# Substitutions in a minibinder against a bacterial HTH hxlR-type protein

The target is a bacterial HTH hxlR-type domain-containing protein.

Target sequence: MQSHDCRAVSAILQRIGDKWSVLIIQRLGEGPRRFNEIKRIIGGISQRMLTLTLRNLERDGLVSRTVTPTVPPRVDYALTELGRDLLIPVSALGQWAIQHTPCIEAARARFDASEAAETPQQDRVSAG

Starting binder: DSSESKKELLELLNSIKNTFYDAIYKALAKYENLSPDSADTILAIAEFAWSSFEAEFKREYLGQ

Modelled complex:
Amino acid sequence: MQSHDCRAVSAILQRIGDKWSVLIIQRLGEGPRRFNEIKRIIGGISQRMLTLTLRNLERDGLVSRTVTPTVPPRVDYALTELGRDLLIPVSALGQWAIQHTPCIEAARARFDASEAAETPQQDRVSAG
Amino acid sequence: DSSESKKELLELLNSIKNTFYDAIYKALAKYENLSPDSADTILAIAEFAWSSFEAEFKREYLGQ
């Protein structure tokens, strides 16, 4: 191995894989997909990284791989029951943000108004 | 004041976090036969999903 610690390189690759794992799970929530469909939809993932990530997700029981014996063989990836159960809270984060954007914007508006009110009470001291 | 409004948004963020992790732990509890390695993987995925959401929340809504 080169002079650098192999564990440091492995930790970086695992963290990248976690990013891809979340994206793959989200896209498979829409239904089964073939390898090249997943690669295209996610974008920016290499074939090697997608292969590794799918293998790890399959090993951990989050994704299933189904081969249909057509010519050529058709391979589909889908979420397992466990994968769908993990997707629920992950999807809720995105939906929560969408559903509560008006509430967040209202909180921002109150913050901005609070800053403006505090500023006028100080403008006489600041000379303008 | 600005400190109080920031506190309200951070409390909201913490509420979202609690809801998210409650759901993750409920999912893990459904599958009592999960290996420790699989449970660790699920928690790592959850932590990454949360960290990504948290960073975006702070950037978009707290100016960080």
């Amino acid at each position: 191995m080169q002079s650098h610690d192999c564990r440091a390189v492995s930790a970086i690759l695992q963290r990248i894989g976690d990013k891809w794992s979340v994206l793959i799970i989200q896209r498979l929530g829409e239904g089964p997909r073939r390898f090249n469909e997943i690669k295209r939809i996610i974008g920016g993932i290499s074939q090697r990284m997608l292969t590794l990530t799918l293998r790890n997700l399959e090993r951990d029981g989050l994704v299933s791989r189904t081969v249909t014996p057509t010519v050529p063989p058709r391979v589909d990836y889908a979420l397992t029951e466990l994968g769908r159960d993990l997707l629920i809270p992950v999807s809720a984060l995105g939906q929560w943000a969408i559903q509560h954007t008006p509430c967040i914007e209202a909180a921002r508006a109150r913050f901005d108004a609070s800053e403006a009110a505090e500023t006028p009470q100080q403008d006489r001291v600041s000379a303008g | 004041d600005s400190s109080e409004s920031k506190k309200e948004l951070l409390e909201l963020l913490n509420s979202i976090k609690n809801t998210f992790y409650d759901a993750i732990y409920k999912a893990l509890a459904k599958y009592e036969n999960l290996s420790p390695d699989s449970a660790d993987t699920i928690l790592a995925i959850a932590e990454f999903a949360w960290s990504s959401f948290e960073a975006e929340f702070k950037r978009e809504y707290l100016g960080q």

All structures here are predictions, and every binding outcome is computed from them rather than measured.

## 1. F20I+Y31A+E60A

In the starting binder, F20 on helix 1 rests against target P89, V90 and L93. Loop residue Y31 touches target E81 and hydrogen-bonds to D85 and the L82 backbone, while E60 on helix 2 makes a backbone hydrogen bond to target R108.

The modelled interaction gets much weaker, and the starting binder remains the running best. No reliable complex emerges, plausibly because two aromatic contacts shrink at once.

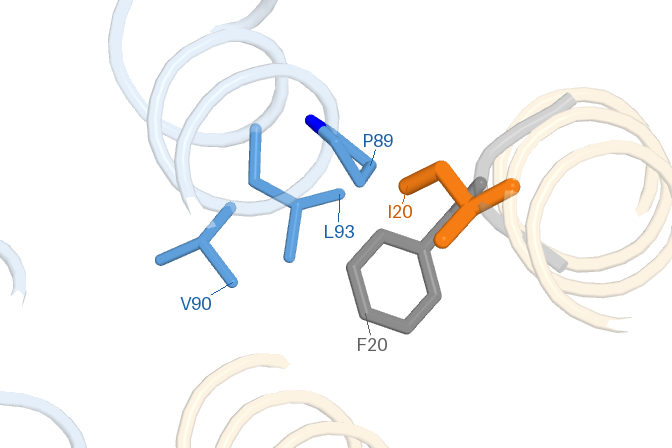
F20I overlaid on the earlier pose near target P89, V90 and L93, with the old side chain gray, the new one orange and target residues blue. Throughout, dashed lines are the polar contacts of just the one model drawn; only those that persist from model to model count as bonds in the text.

## 2. L12E+D37Q

Binder L12 on helix 1 leans on target W96, whereas D37 on helix 2 has no consistent partner.

This pair is predicted to boost binding greatly and becomes the running best. E12 keeps the W96 contact and adds a hydrogen bond, probably to the indole NH. Q37 stays unengaged. Elsewhere, binder A49 reaches target V90, Y61 engages target W96 and H100, and E60 loses its backbone bond. E12 looks the likelier contributor, but neither substitution is tested alone.

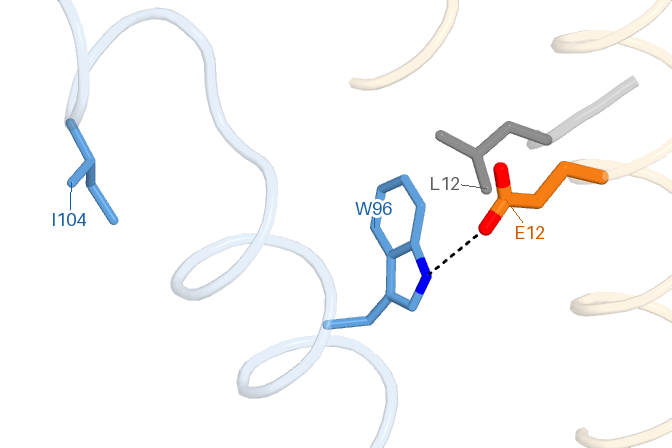
L12E beside target W96 and I104.

## 3. Y31H+E47S+Y61F

Binder Y31 sits against target E81, L82 and D85. On helix 2, E47 makes no lasting contact, while Y61 touches target W96 and hydrogen-bonds to the H100 backbone.

The design is predicted to improve binding, so all three substitutions carry forward. H31 retains the E81 and L82 contacts and the D85 hydrogen bond, and binder K30 settles against D85. F61 trades its hydrogen bond for packing with target W96 and I104, a hydrophobic patch that may suit a ring without a hydroxyl.

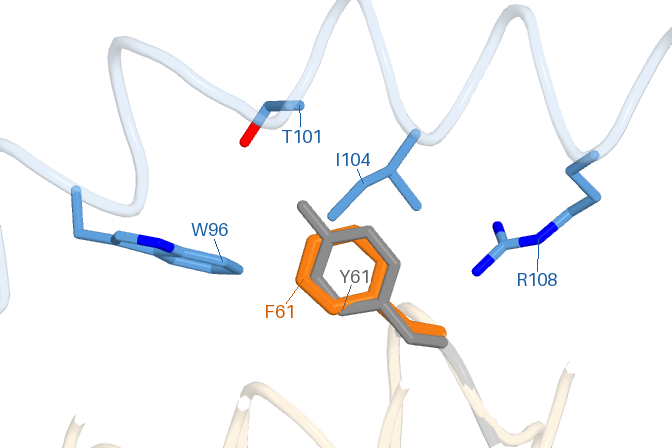
Y61F near target W96, T101, I104 and R108, with the old binder overlaid on the new pose.

## 4. L34H+F53L+E60N

Binder loop residue L34 touches target L82, and F53 on helix 2 covers target L93 and W96. In the running best, binder E60 again bonds to target R108 and lies near the like-charged E105.

These substitutions are expected to hurt badly. H34 only grazes L82, and binder K30 loses its salt bridge to target E81. L53 and N60 keep the earlier packing partners and backbone bond, so the polar histidine is one suspect, although leucine may also fill the F53 site less well.

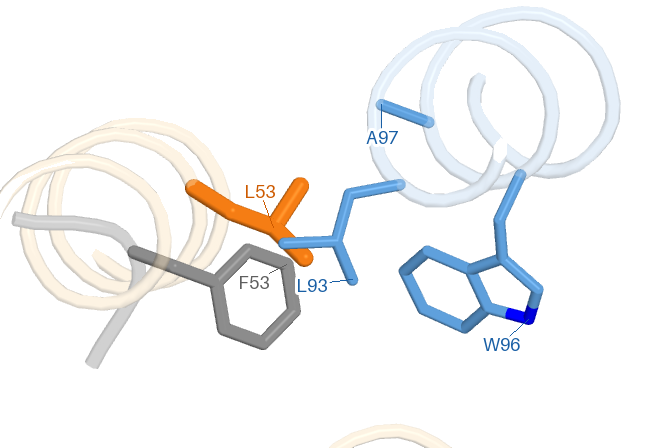
F53L against target L93, W96 and A97.

## 5. K30D+F48S+F53L

Binder K30 on helix 1 forms salt bridges with target E81 and D85. On helix 2, F48 lies along target R15, D18 and K19, and F53 meets target L93 and W96.

Predicted binding drops sharply, with no dependable placement of the binder. Aspartate probably repels the two acidic partners, and losing two rings may compound the damage.

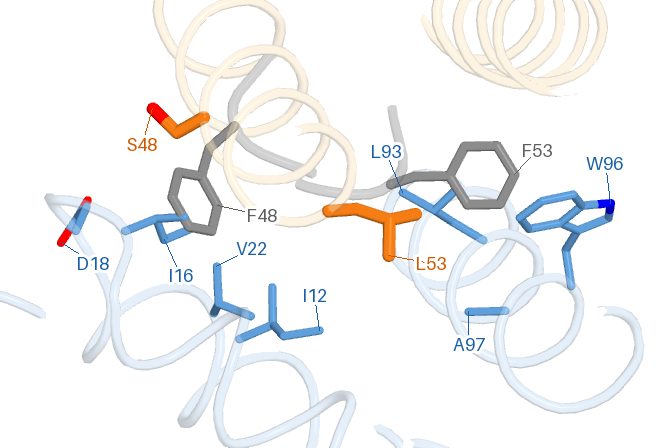
F48S and F53L with target residues including D18, V22, L93 and W96.

## 6. S38Y+A49V+S51W

Along binder helix 2, S38 hydrogen-bonds to target D60, A49 touches target V90, and S51 brushes target R15.

The combination is predicted to impair binding severely, and the bound arrangement becomes uncertain. All three side chains grow, so crowding is a reasonable guess.

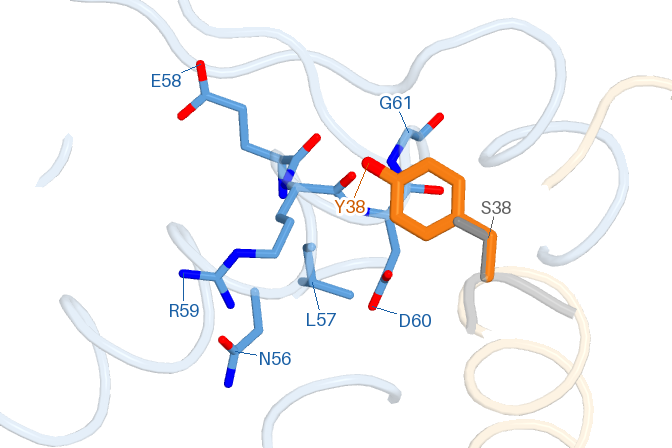
S38Y overlaid on the earlier pose beside target N56 through G61.

## 7. T41I+F48L

Binder T41 on helix 2 hydrogen-bonds to target D60, while F48 covers target R15, D18 and K19.

A much weaker modelled interaction results, without a trustworthy pose. Isoleucine lacks threonine's hydroxyl and leucine lacks phenylalanine's flat face, and either loss could matter.

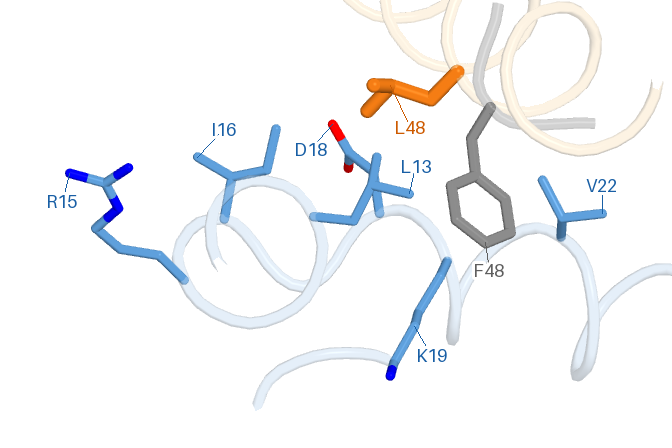
F48L near target R15, D18, K19 and V22.

## 8. F20M+F48I+L62K

Binder F20 contacts target P89, V90 and L93, and F48 contacts target R15, D18 and K19. L62, late in binder helix 2, has no regular partner.

This set is predicted to diminish binding greatly. The new contacts cannot be read with confidence, but hydrophobicity alone may be unable to replace the rings' shape.

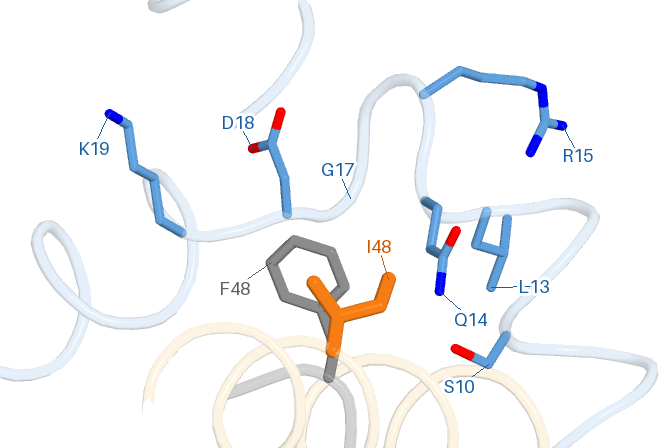
F48I among target residues including Q14, R15, D18 and K19.

## 9. F20V+I24M+H31Y

Binder F20 and I24 share target P89, and H31 hydrogen-bonds to target D85.

The modelled interaction gets far weaker, and no convincing complex forms. Tyrosine is accommodated at position 31 in the starting binder, so suspicion falls more on the two helix 1 substitutions.

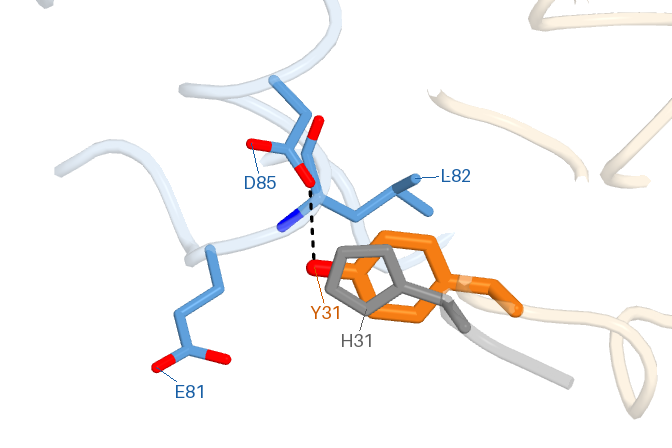
H31Y beside target E81, L82 and D85.

## 10. I16W+S51D+F53R

Binder I16 on helix 1 touches target W96, S51 skims target R15, and F53 contacts target L93 and W96.

Together the changes are expected to hurt. W16 reaches both L93 and W96, and D51 gains a salt bridge to R15, but R53 loses W96. Placing a charge on this hydrophobic surface may outweigh the gains.

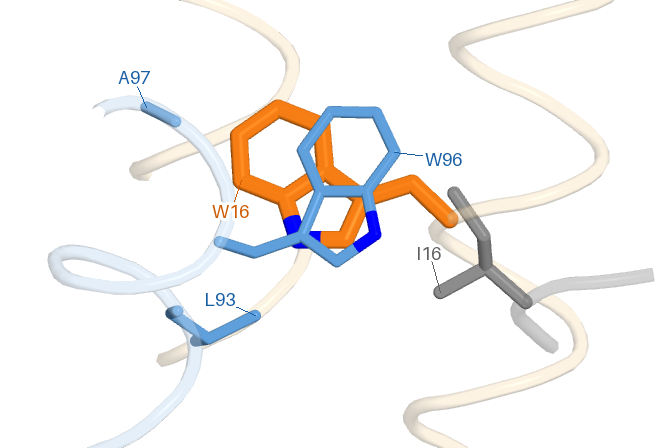
I16W against target L93, W96 and A97.

## 11. I24V+A27V+F57A

On binder helix 1, I24 meets target P89 and A27 meets target D85. F57 on helix 2 touches target W96.

Predicted binding is essentially unchanged, and the running best stays. Each new residue keeps its partner, suggesting some freedom in size. Binder E12 gains a hydrogen bond to target H100 while S38 loses its bond to target D60, so effects could also cancel.

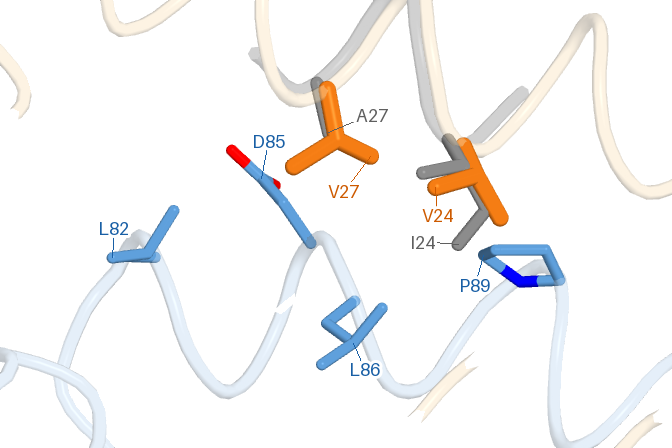
A27V and I24V near target L82, D85, L86 and P89.

## 12. Q37E+A44M+E60Y

On binder helix 2, Q37 and A44 lightly contact target D60 and D18, respectively. Binder E60 bonds to target R108 near E105.

The modelled interaction holds about level, and the substitutions are not kept. M44 reaches target Q14, E37 and Y60 have no stable contacts, and binder T41 loses its hydrogen bond to target D60. The added packing may offset the lost bonds.

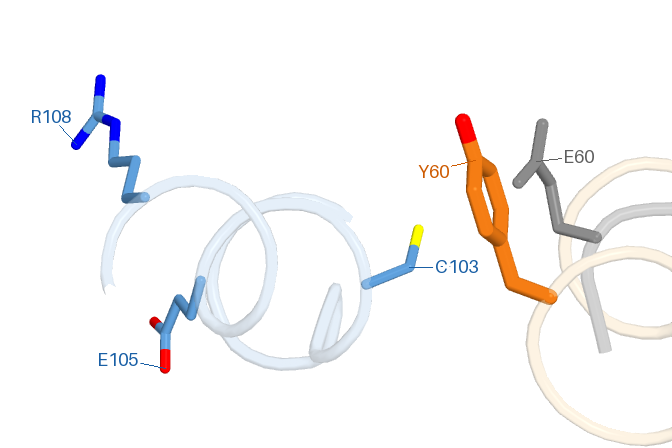
E60Y near target C103, E105 and R108.

## 13. S38H+F53L

Binder S38 hydrogen-bonds to target D60, and F53 rests on target L93 and W96.

The pair is predicted to impair binding heavily, leaving the pose unresolved. Histidine may be too bulky at position 38, although F53L also appears in two earlier large losses.

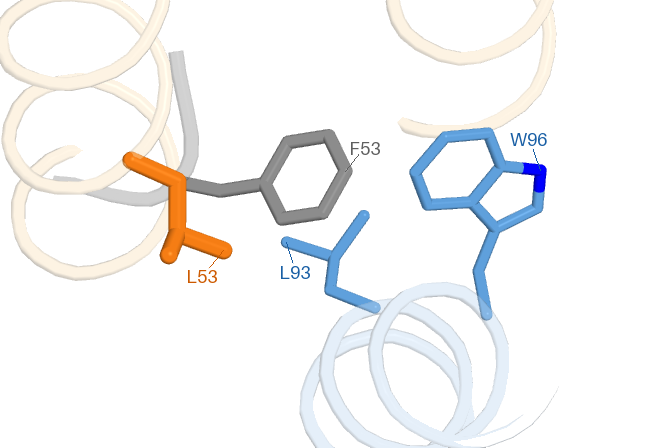
F53L overlaid on the earlier pose beside target L93 and W96.

## 14. A27E+H31F+F48A

Binder A27 and H31 both contact target D85, and F48 lies against target R15, D18 and K19.

Expected binding falls steeply, and the binder finds no clear position. Likely costs include an acid facing D85, the loss of histidine's hydrogen bond and the missing ring at 48.

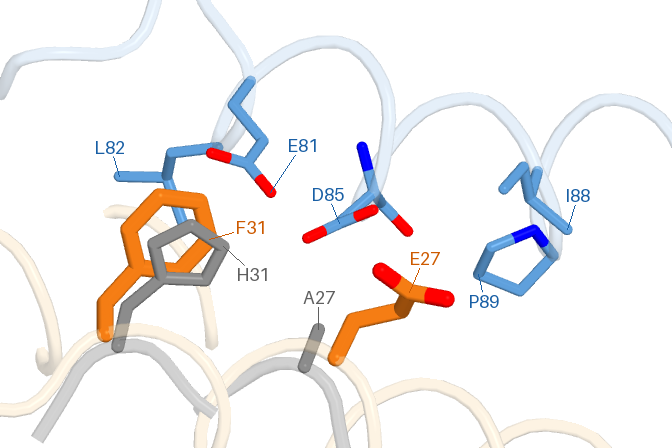
H31F and A27E overlaid on the earlier pose near target E81, L82, D85 and P89.

## 15. T41R+I45W

Binder T41 bonds to target D60, while I45, one turn along, nestles against target S21, I25 and L86.

The modelled interaction becomes much weaker. R41 forms a salt bridge with D60 but approaches positively charged target R59, and W45 contacts target V90 instead. The binder shifts, with F20, S38 and I42 each losing a contact, which suggests tryptophan does not fit the isoleucine site.

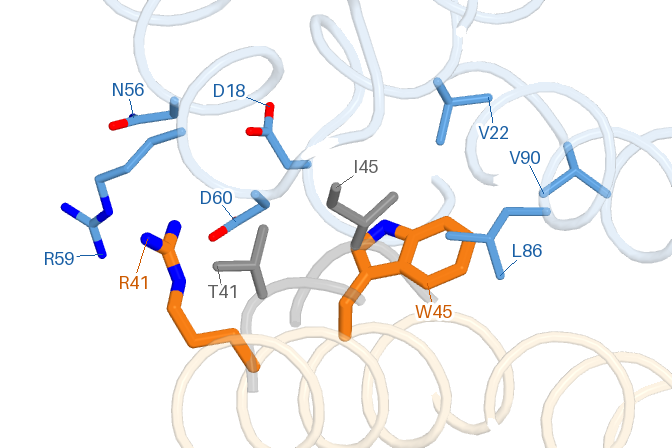
I45W and T41R with target residues including R59, D60, L86 and V90.

## 16. K30S+F48Y+E60P

Binder K30 pairs with target E81 and D85, F48 touches target R15, D18 and K19, and E60 bonds to target R108.

This design is predicted to diminish binding sharply. In a shifted pose, S30 loses both salt bridges, Y48 exchanges target R15 for V22, and P60 touches target F111. Lost charge pairing and proline's strain on the helix are both plausible causes.

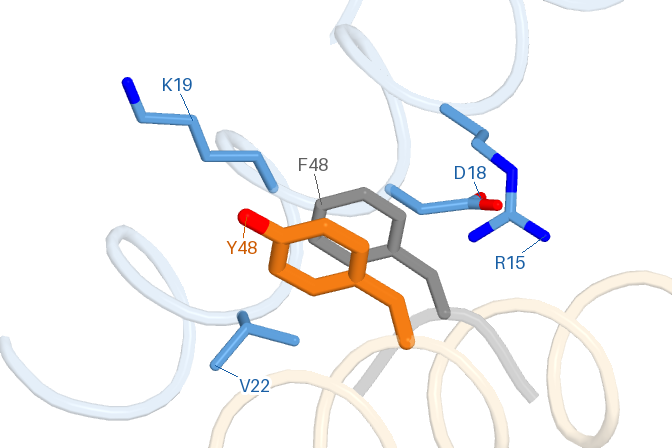
F48Y beside target R15, D18, K19 and V22.

## 17. L9R+S38A+I42V

Binder L9 on helix 1 has no persistent contact in the running best. On helix 2, S38 bonds to target D60, and I42 touches target L62, L82 and L86.

The modelled interaction gets stronger, making this the running best. R9 stays unengaged, A38 touches D60 without a hydrogen bond, and V42 keeps only L82. Binder I45 adds target V22. Smaller side chains may let the helix seat better, though the contacts do not clearly explain the gain.

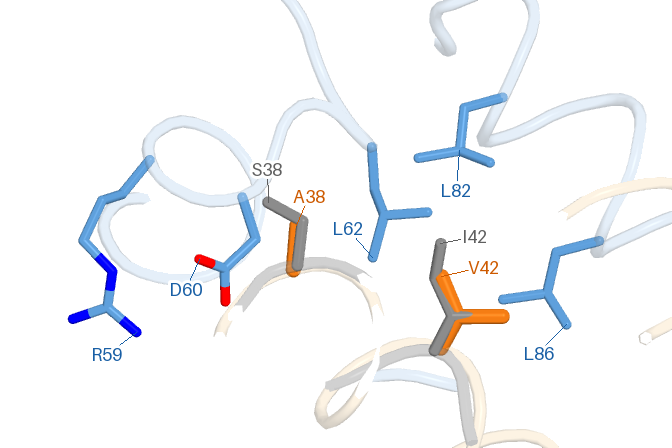
I42V and S38A near target R59, D60, L62, L82 and L86.

## What this target wants from a binder

Design 17 is the overall best. It carries L9R+L12E+Y31H+D37Q+S38A+I42V+E47S+Y61F and is predicted to bind far better than the start, with a confidently modelled interface.

Final binder: DSSESKKERLEELNSIKNTFYDAIYKALAKHENLSPQAADTVLAIASFAWSSFEAEFKREFLGQ

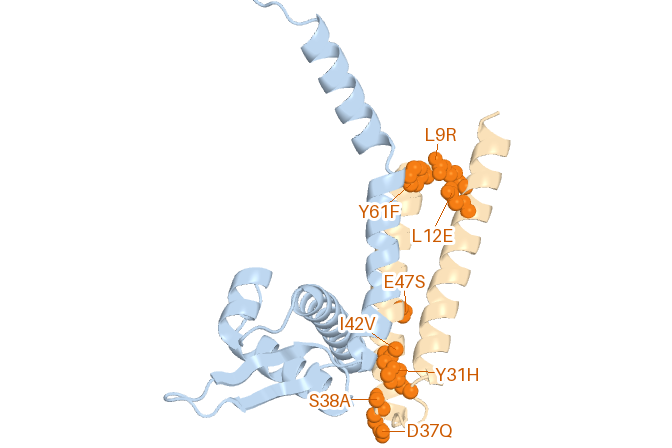
The final complex, with the target pale blue, the binder pale orange and side chains that differ from the start as orange spheres.

Because substitutions always come in groups, preferences at single positions are inferences. The predictions favor hydrophobic coverage of target P89, V90, L93 and W96, supplied by binder I16, F20, A23, I24, A49, W50, F53, F57 and F61, with glutamate at 12 beside W96. They favor keeping phenylalanine at 20 and 53, and at 48 against target D18 and K19, since every design replacing one of these fares worse. Positions 24 and 57 appear more forgiving.

Opposite target E81 and D85, the predictions favor a positive K30 and a hydrogen-bonding ring such as H31, with binder L34 on target L82. Along helix 2, they favor compact residues at 38, 41 and 49 and modest aliphatic ones at 42 and 45. Individual hydrogen bonds to target D60 seem dispensable.

On the binder, the predictions argue against bulk at 38, 41 or 45, acids at 27 or 30, and charge at 53. A new salt bridge is not expected to rescue a design that disturbs the hydrophobic packing.